Editing a nanobody against a Vibrio ArsR/SmtB family transcription factor

Target, a Vibrio metalloregulator of the ArsR/SmtB family (possibly one domain): MQDIFEALSDPHRRKILDMLKHGELCSSDIASQLDITPASVTHHLNKLRSANLIIKTRKGRNIYYTVHTSLMEDVLTYMYSLIDTKGLK

Starting nanobody (VHH): EVQLAESGGGLVEPGGSLRLSCAASGRSISGGLLGWGRQAPGKQRELVATINMFGTTNYVDSVKGRFTISRDNAKNTVYLQMNSLKPEDTAVYYCNAKWFNLETGLQESWGQGTQVTVSS

The site comprised target helix residues T69, S70, E73, D74, L76, T77, Y78, Y80 and S81, and loop residues M1, D84, G87 and L88. It offered aromatic and aliphatic surface alongside acidic side chains. All structures and binding effects here were computed, and none has been tested by experiment.

Numbering is sequential along each chain, without an antibody scheme. Edited residues always belong to the nanobody, and their contact partners to the target. Each round was built on and compared with the reference, the best design so far, initially the starting nanobody.

Round 1. The edits were M53->F + F54->L + K98->V + W99->H. In CDR2, M53 and F54 had packed against target M1 and Y78, with M53 also reaching D74. In CDR3, K98 had formed a salt bridge with D84, and W99 had grazed T77. Computed binding went down, and the reference stayed. No reliable pose emerged, though valine's inability to pair with D84 may have contributed.

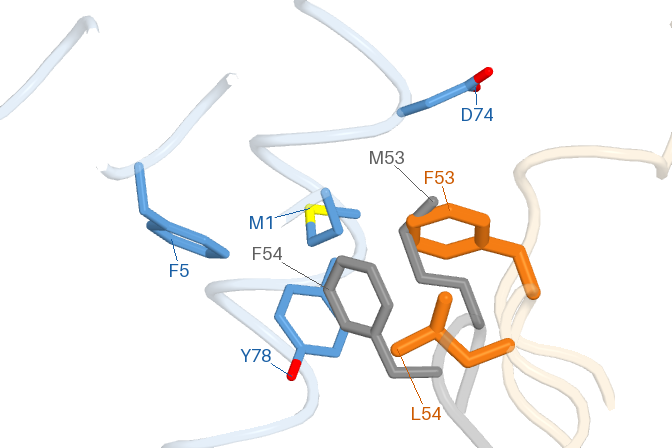
M53->F + F54->L with target M1, F5, D74 and Y78, with old side chains gray, new ones orange and target residues blue. Each close-up shows one of several predicted models, with close polar atoms joined by dashes; a bond that most other predictions lack is treated as absent in the text.

Round 2. R27->L + L106->S replaced a CDR1 arginine that brushed target E73 and a CDR3 leucine resting on Y80. The pair was predicted to weaken binding and was dropped. The complex was too uncertain to read, but small, polar serine would plausibly cover an aromatic ring less well.

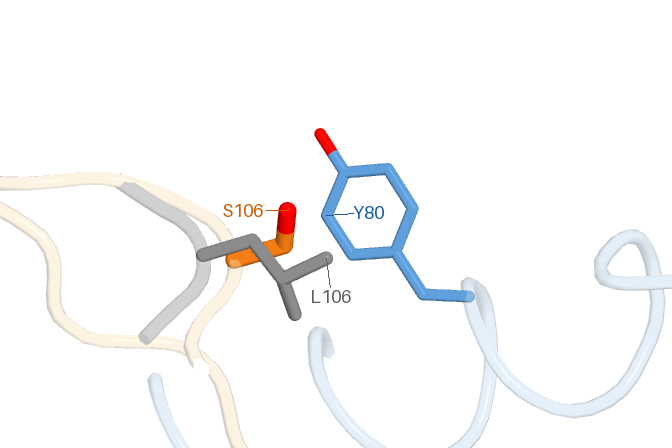
L106->S with target Y80.

Round 3. G31->L + F54->V + Y59->I + L102->Y touched all three CDRs. G31 had skimmed target D74 and T77, F54 had lain against M1 and Y78, and Y59 had grazed L88. L102 had packed against T69 and E73, with a backbone hydrogen bond to E73. The set was computed to be unfavorable and was discarded. With no dependable pose, contacts could not explain why.

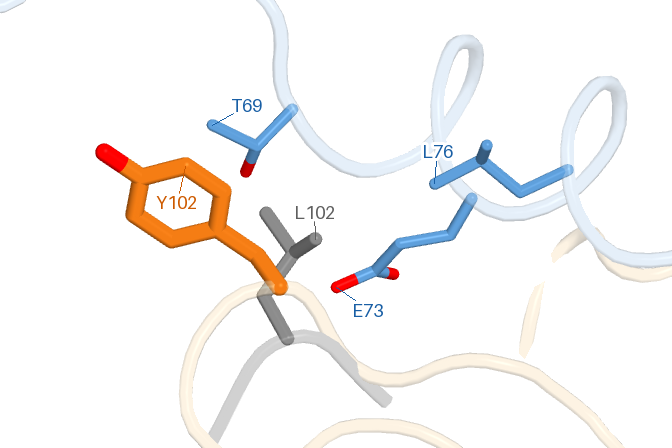
L102->Y with target T69, E73 and L76.

Round 4. G31->L + N52->H + L102->M revisited G31, near target D74 and T77, and L102, against T69 and E73. N52 in CDR2 had hydrogen-bonded to S81. Computed binding fell, so the reference stood. The placement was uncertain; leucine at 31, shared with round 3, may have crowded the helix, but was never tested alone.

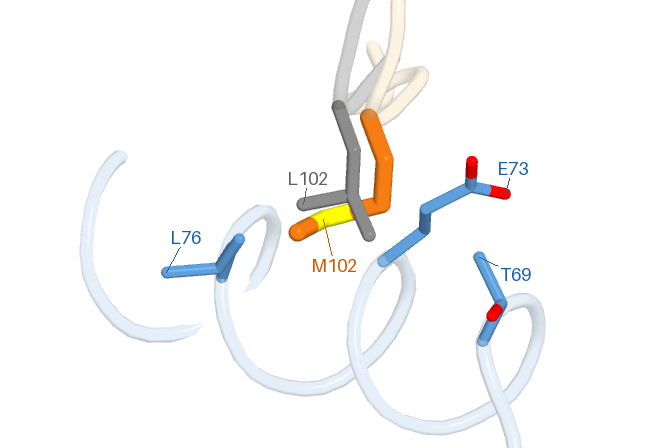
L102->M with target T69, E73 and L76.

Round 5. The edits were L33->I + F54->S + N101->R + L106->P. L33 in CDR1 had packed against target Y80 and S81, F54 against M1 and Y78, and L106 against Y80, while N101 had brushed E73. The combination was predicted to be damaging and was set aside. No trustworthy pose resulted. Serine may have sacrificed nonpolar contact, and proline may have distorted CDR3.

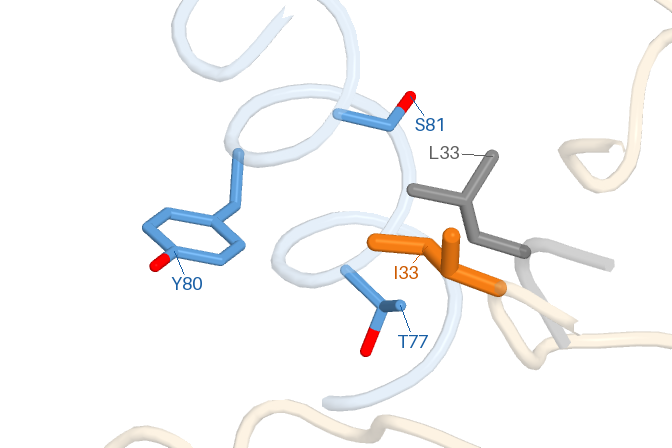
L33->I with target T77, Y80 and S81.

Round 6. In S30->G + L33->N + F54->L + F100->Y, only S30 had lacked a steady contact. L33 had met target Y80 and S81, and F54 had met M1 and Y78. F100 had packed against L76 and hydrogen-bonded through its backbone to T77. Computed binding went down sharply, and nothing was kept. The pose was unresolved, but added polarity at 33 and 100 could have suited Y80 and L76 poorly.

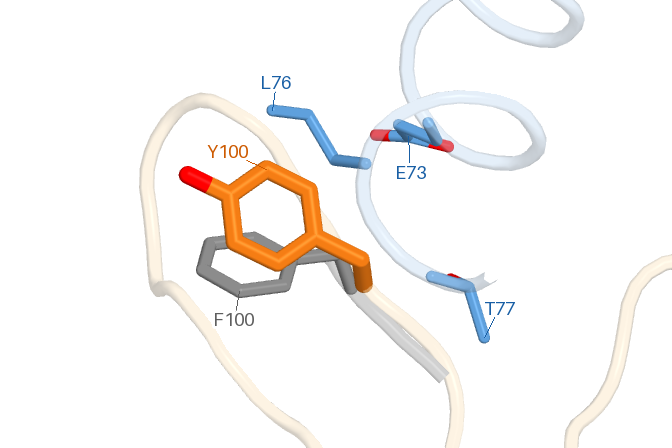
F100->Y, laid onto the earlier design's pose, with target E73, L76 and T77.

Round 7. R27->V + L33->A + N101->T + L102->I changed two light contacts with target E73 (R27 and N101) and two packing leucines, L33 on Y80 and S81 and L102 on T69 and E73. Predicted to weaken binding, the variant was rejected. It had no credible pose, though alanine may have been too short to reach Y80.

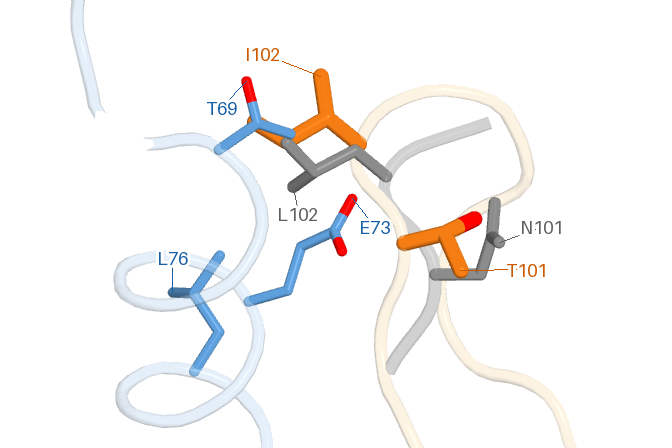
L102->I + N101->T with target T69, E73 and L76.

Round 8. The edits were G31->F + L33->Y + F100->M + L106->K. G31 had sat lightly by target D74 and T77, L33 and L106 had shared Y80, and F100 had engaged L76 and T77. These were computed to be unfavorable and went no further. The binding mode was unclear; two new rings in CDR1 might have been too bulky.

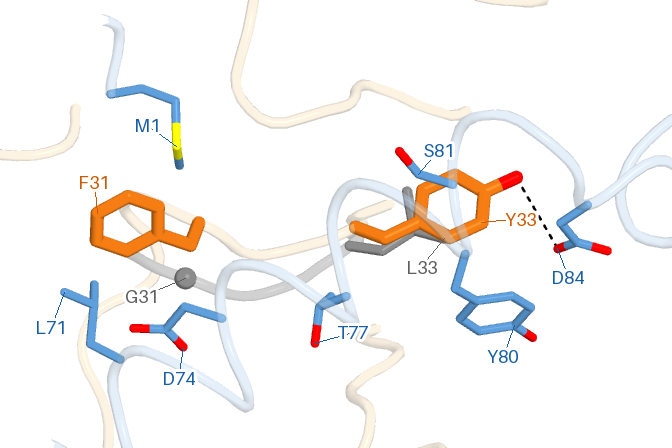
L33->Y + G31->F with target M1, L71, D74, T77, Y80, S81 and D84.

Round 9. L33->K + F54->Y + F100->H + L106->V altered hydrophobic residues that had covered target Y80 and S81 (L33), M1 and Y78 (F54), L76 (F100) and Y80 (L106). The set was predicted to be severely damaging, leaving the reference unchanged. No pose was convincing. As in round 6, positions 33 and 100 both became more polar, a possible common cause.

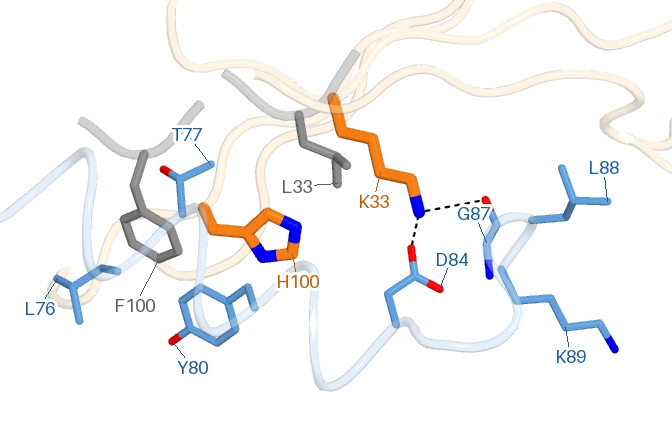
F100->H + L33->K with target L76, T77, Y80, D84, G87, L88 and K89.

Round 10. G31->P + G32->A replaced CDR1 glycines that had both grazed target T77, with G31 also near D74. The pair was predicted to be tolerated, with binding about level, and was not adopted. P31 packed against D74, while A32 still only brushed T77. Compact side chains apparently fitted here without adding much.

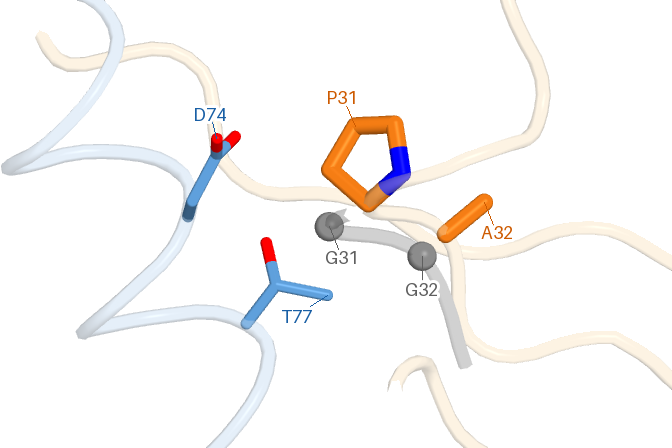
G31->P + G32->A with target D74 and T77.

Round 11. The edits were N52->D + W99->R + F100->I + N101->Y. N52 had hydrogen-bonded to target S81, W99 had grazed T77, F100 had engaged L76 and T77, and N101 had brushed E73. Computed binding went up, and this became the reference. R99 formed salt bridges with E73 and D74 and hydrogen-bonded to the S70 backbone. I100 kept the backbone bond to T77 and packed against L76, T77 and Y80. D52 lay against Y78 and Y101 against E73, while the nanobody's L33 lost Y80 and its V60 lost L88. Charge pairing on the acidic helix and broader nonpolar packing probably helped, though no edit was isolated.

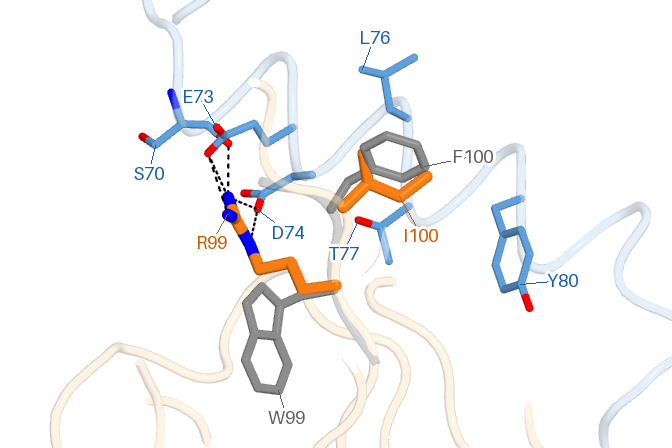
F100->I + W99->R with target S70, E73, D74, L76, T77 and Y80.

Round 12. R99->N + I100->L replaced the arginine engaging target S70, E73 and D74 and the isoleucine against L76, T77 and Y80. The pair was predicted to weaken binding and was dropped. L100 preserved the isoleucine's contacts, and nanobody F54 gained target F5, but N99 merely grazed T77. Losing the arginine's charge and reach was the likelier cause.

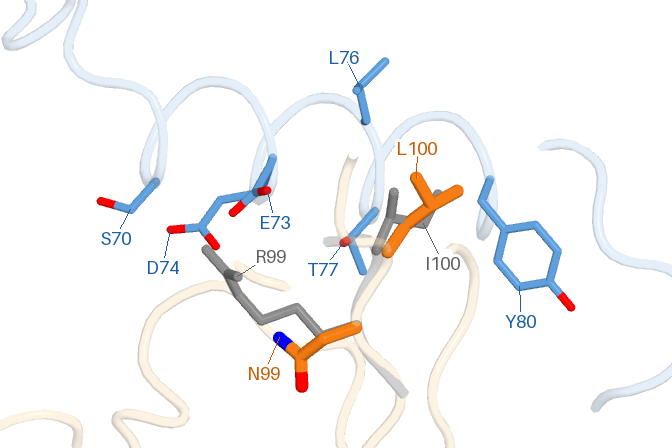
I100->L + R99->N with target S70, E73, D74, L76, T77 and Y80.

Round 13. The edits were M53->G + N58->S + Y59->W + I100->A. M53 had packed against target D74 and Y78, N58 and Y59 had skimmed L88, and I100 had covered L76, T77 and Y80. The result was computed to be unfavorable, so the reference held. G53 made no steady contact, and A100 lost packing on T77 but kept the backbone bond. S58 met L88, W59 made a backbone hydrogen bond with K89, and nanobody D61 formed a salt bridge with K89. These gains seemingly could not offset thinner helix packing and possible repulsion between nanobody K98 and target K86.

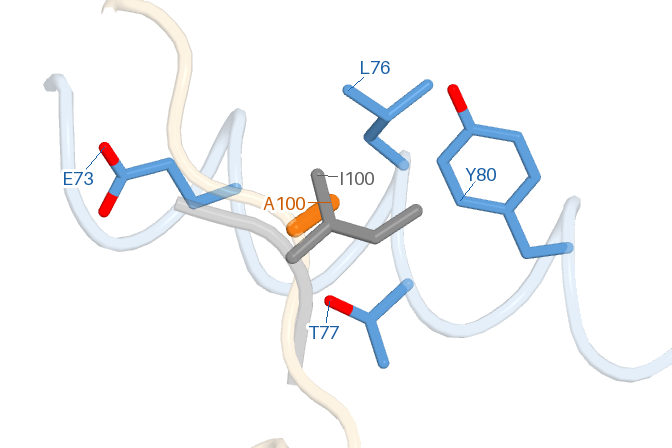
I100->A with target E73, L76, T77 and Y80.

Round 14. G31->N + G32->N + R99->K + L106->D changed the glycines near target T77, the arginine bound to S70, E73 and D74, and the leucine on Y80. Computed binding dropped steeply, and the edits were discarded. No reliable pose was found. Lysine kept the charge but lacked arginine's broad hydrogen-bonding group, and aspartate was probably a poor partner for Y80.

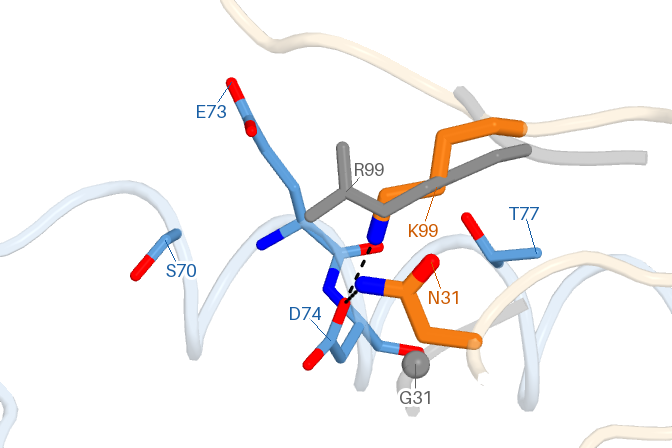
R99->K + G31->N with target S70, E73, D74 and T77.

Round 15. F54->V + L102->R replaced the ring against target M1 and Y78 and the leucine against T69 and E73. The pair was predicted to be advantageous and became the reference. V54 kept both partners, so a ring was evidently unnecessary. R102 retained T69 and the backbone bond to E73 but no longer packed against E73. Positive charge near the acidic helix may have helped, although no new salt bridge appeared. F54->V had also featured in round 3, showing how little a combined result says about one edit.

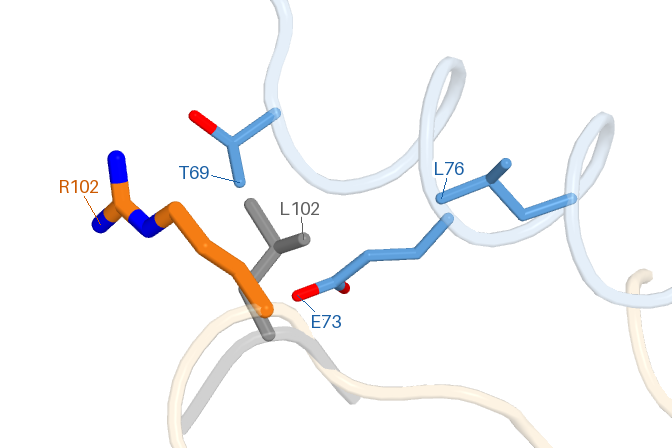
L102->R with target T69, E73 and L76.

Round 16. The edits were G32->R + M53->V + E103->D. G32 had grazed target T77, M53 had packed against M1, D74 and Y78, and E103 had sat near the like-charged E73. Together they were predicted to strengthen binding and were carried forward. V53 packed against T77 and Y78, R32 only brushed T77, and D103 had no steady contact. Nanobody Y101 regained packing on E73, while I100 lost packing on T77. The shorter acid plausibly eased repulsion, and valine may have fitted the helix better.

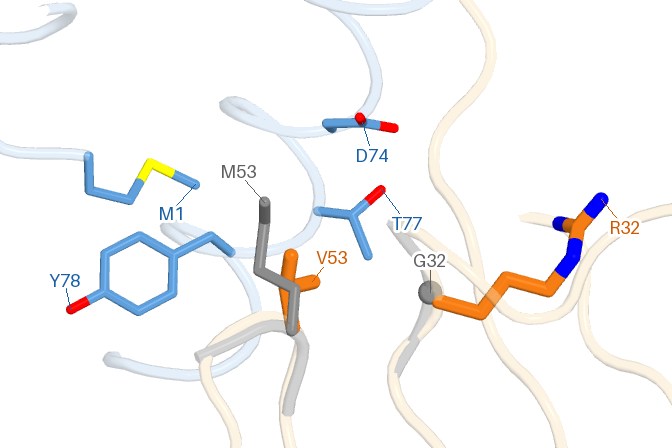
M53->V + G32->R with target M1, D74, T77 and Y78.

Round 17. K98->I + I100->L + L106->N changed the salt bridge to target D84, the isoleucine against L76 and Y80, and the leucine on Y80. The set was computed to be strongly unfavorable and was not kept. The pose was uncertain. Since L100 had preserved its contacts in round 12, the edits at 98 and 106 were likelier culprits.

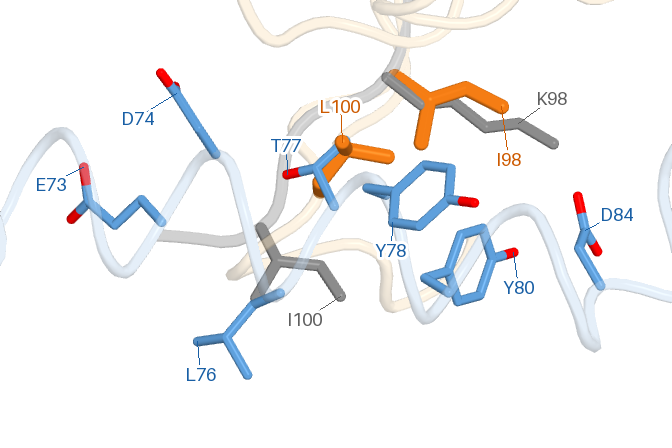
I100->L + K98->I, laid onto the earlier design's pose, with target E73, D74, L76, T77, Y78, Y80 and D84.

The best design came from round 16 and carried the edits of rounds 11, 15 and 16. Its predicted binding was far better than the start's, with moderate confidence in the modelled interface.

Final nanobody: EVQLAESGGGLVEPGGSLRLSCAASGRSISGRLLGWGRQAPGKQRELVATIDVVGTTNYVDSVKGRFTISRDNAKNTVYLQMNSLKPEDTAVYYCNAKRIYRDTGLQESWGQGTQVTVSS

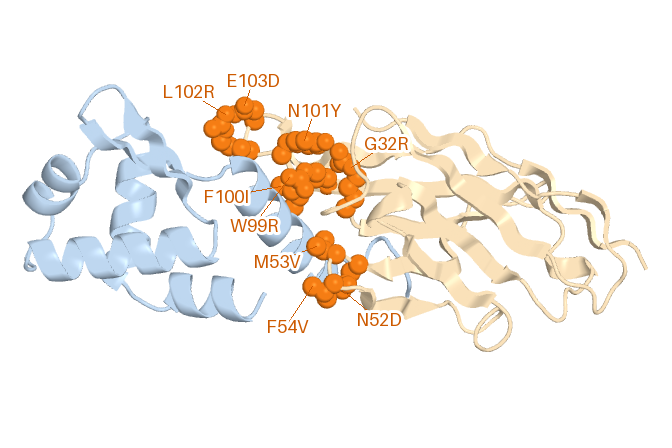
The final complex, with the target pale blue, the nanobody pale orange and side chains that differ from the start as orange spheres.

For this target, the predictions favored a CDR3 combining positive charge with nonpolar packing: arginine at 99 for target E73, D74 and S70, lysine at 98 for D84, and isoleucine at 100 for L76 and Y80. Tyrosine at 101 and arginine at 102 suited the E73 and T69 end, and backbone bonds from 100 and 102 persisted. Leucines at 33 and 106 covered Y80. In CDR2, valines at 53 and 54 sufficed around target Y78, alongside aspartate at 52, while nanobody L47 and T50 met target G87 and L88.

The predictions argued against removing the charges at 98 or 99, putting polar residues at 33, 100 or 106, stripping the side chain from 53, or placing an acid close to target E73. Because edits always came in groups, each of these preferences remains an inference.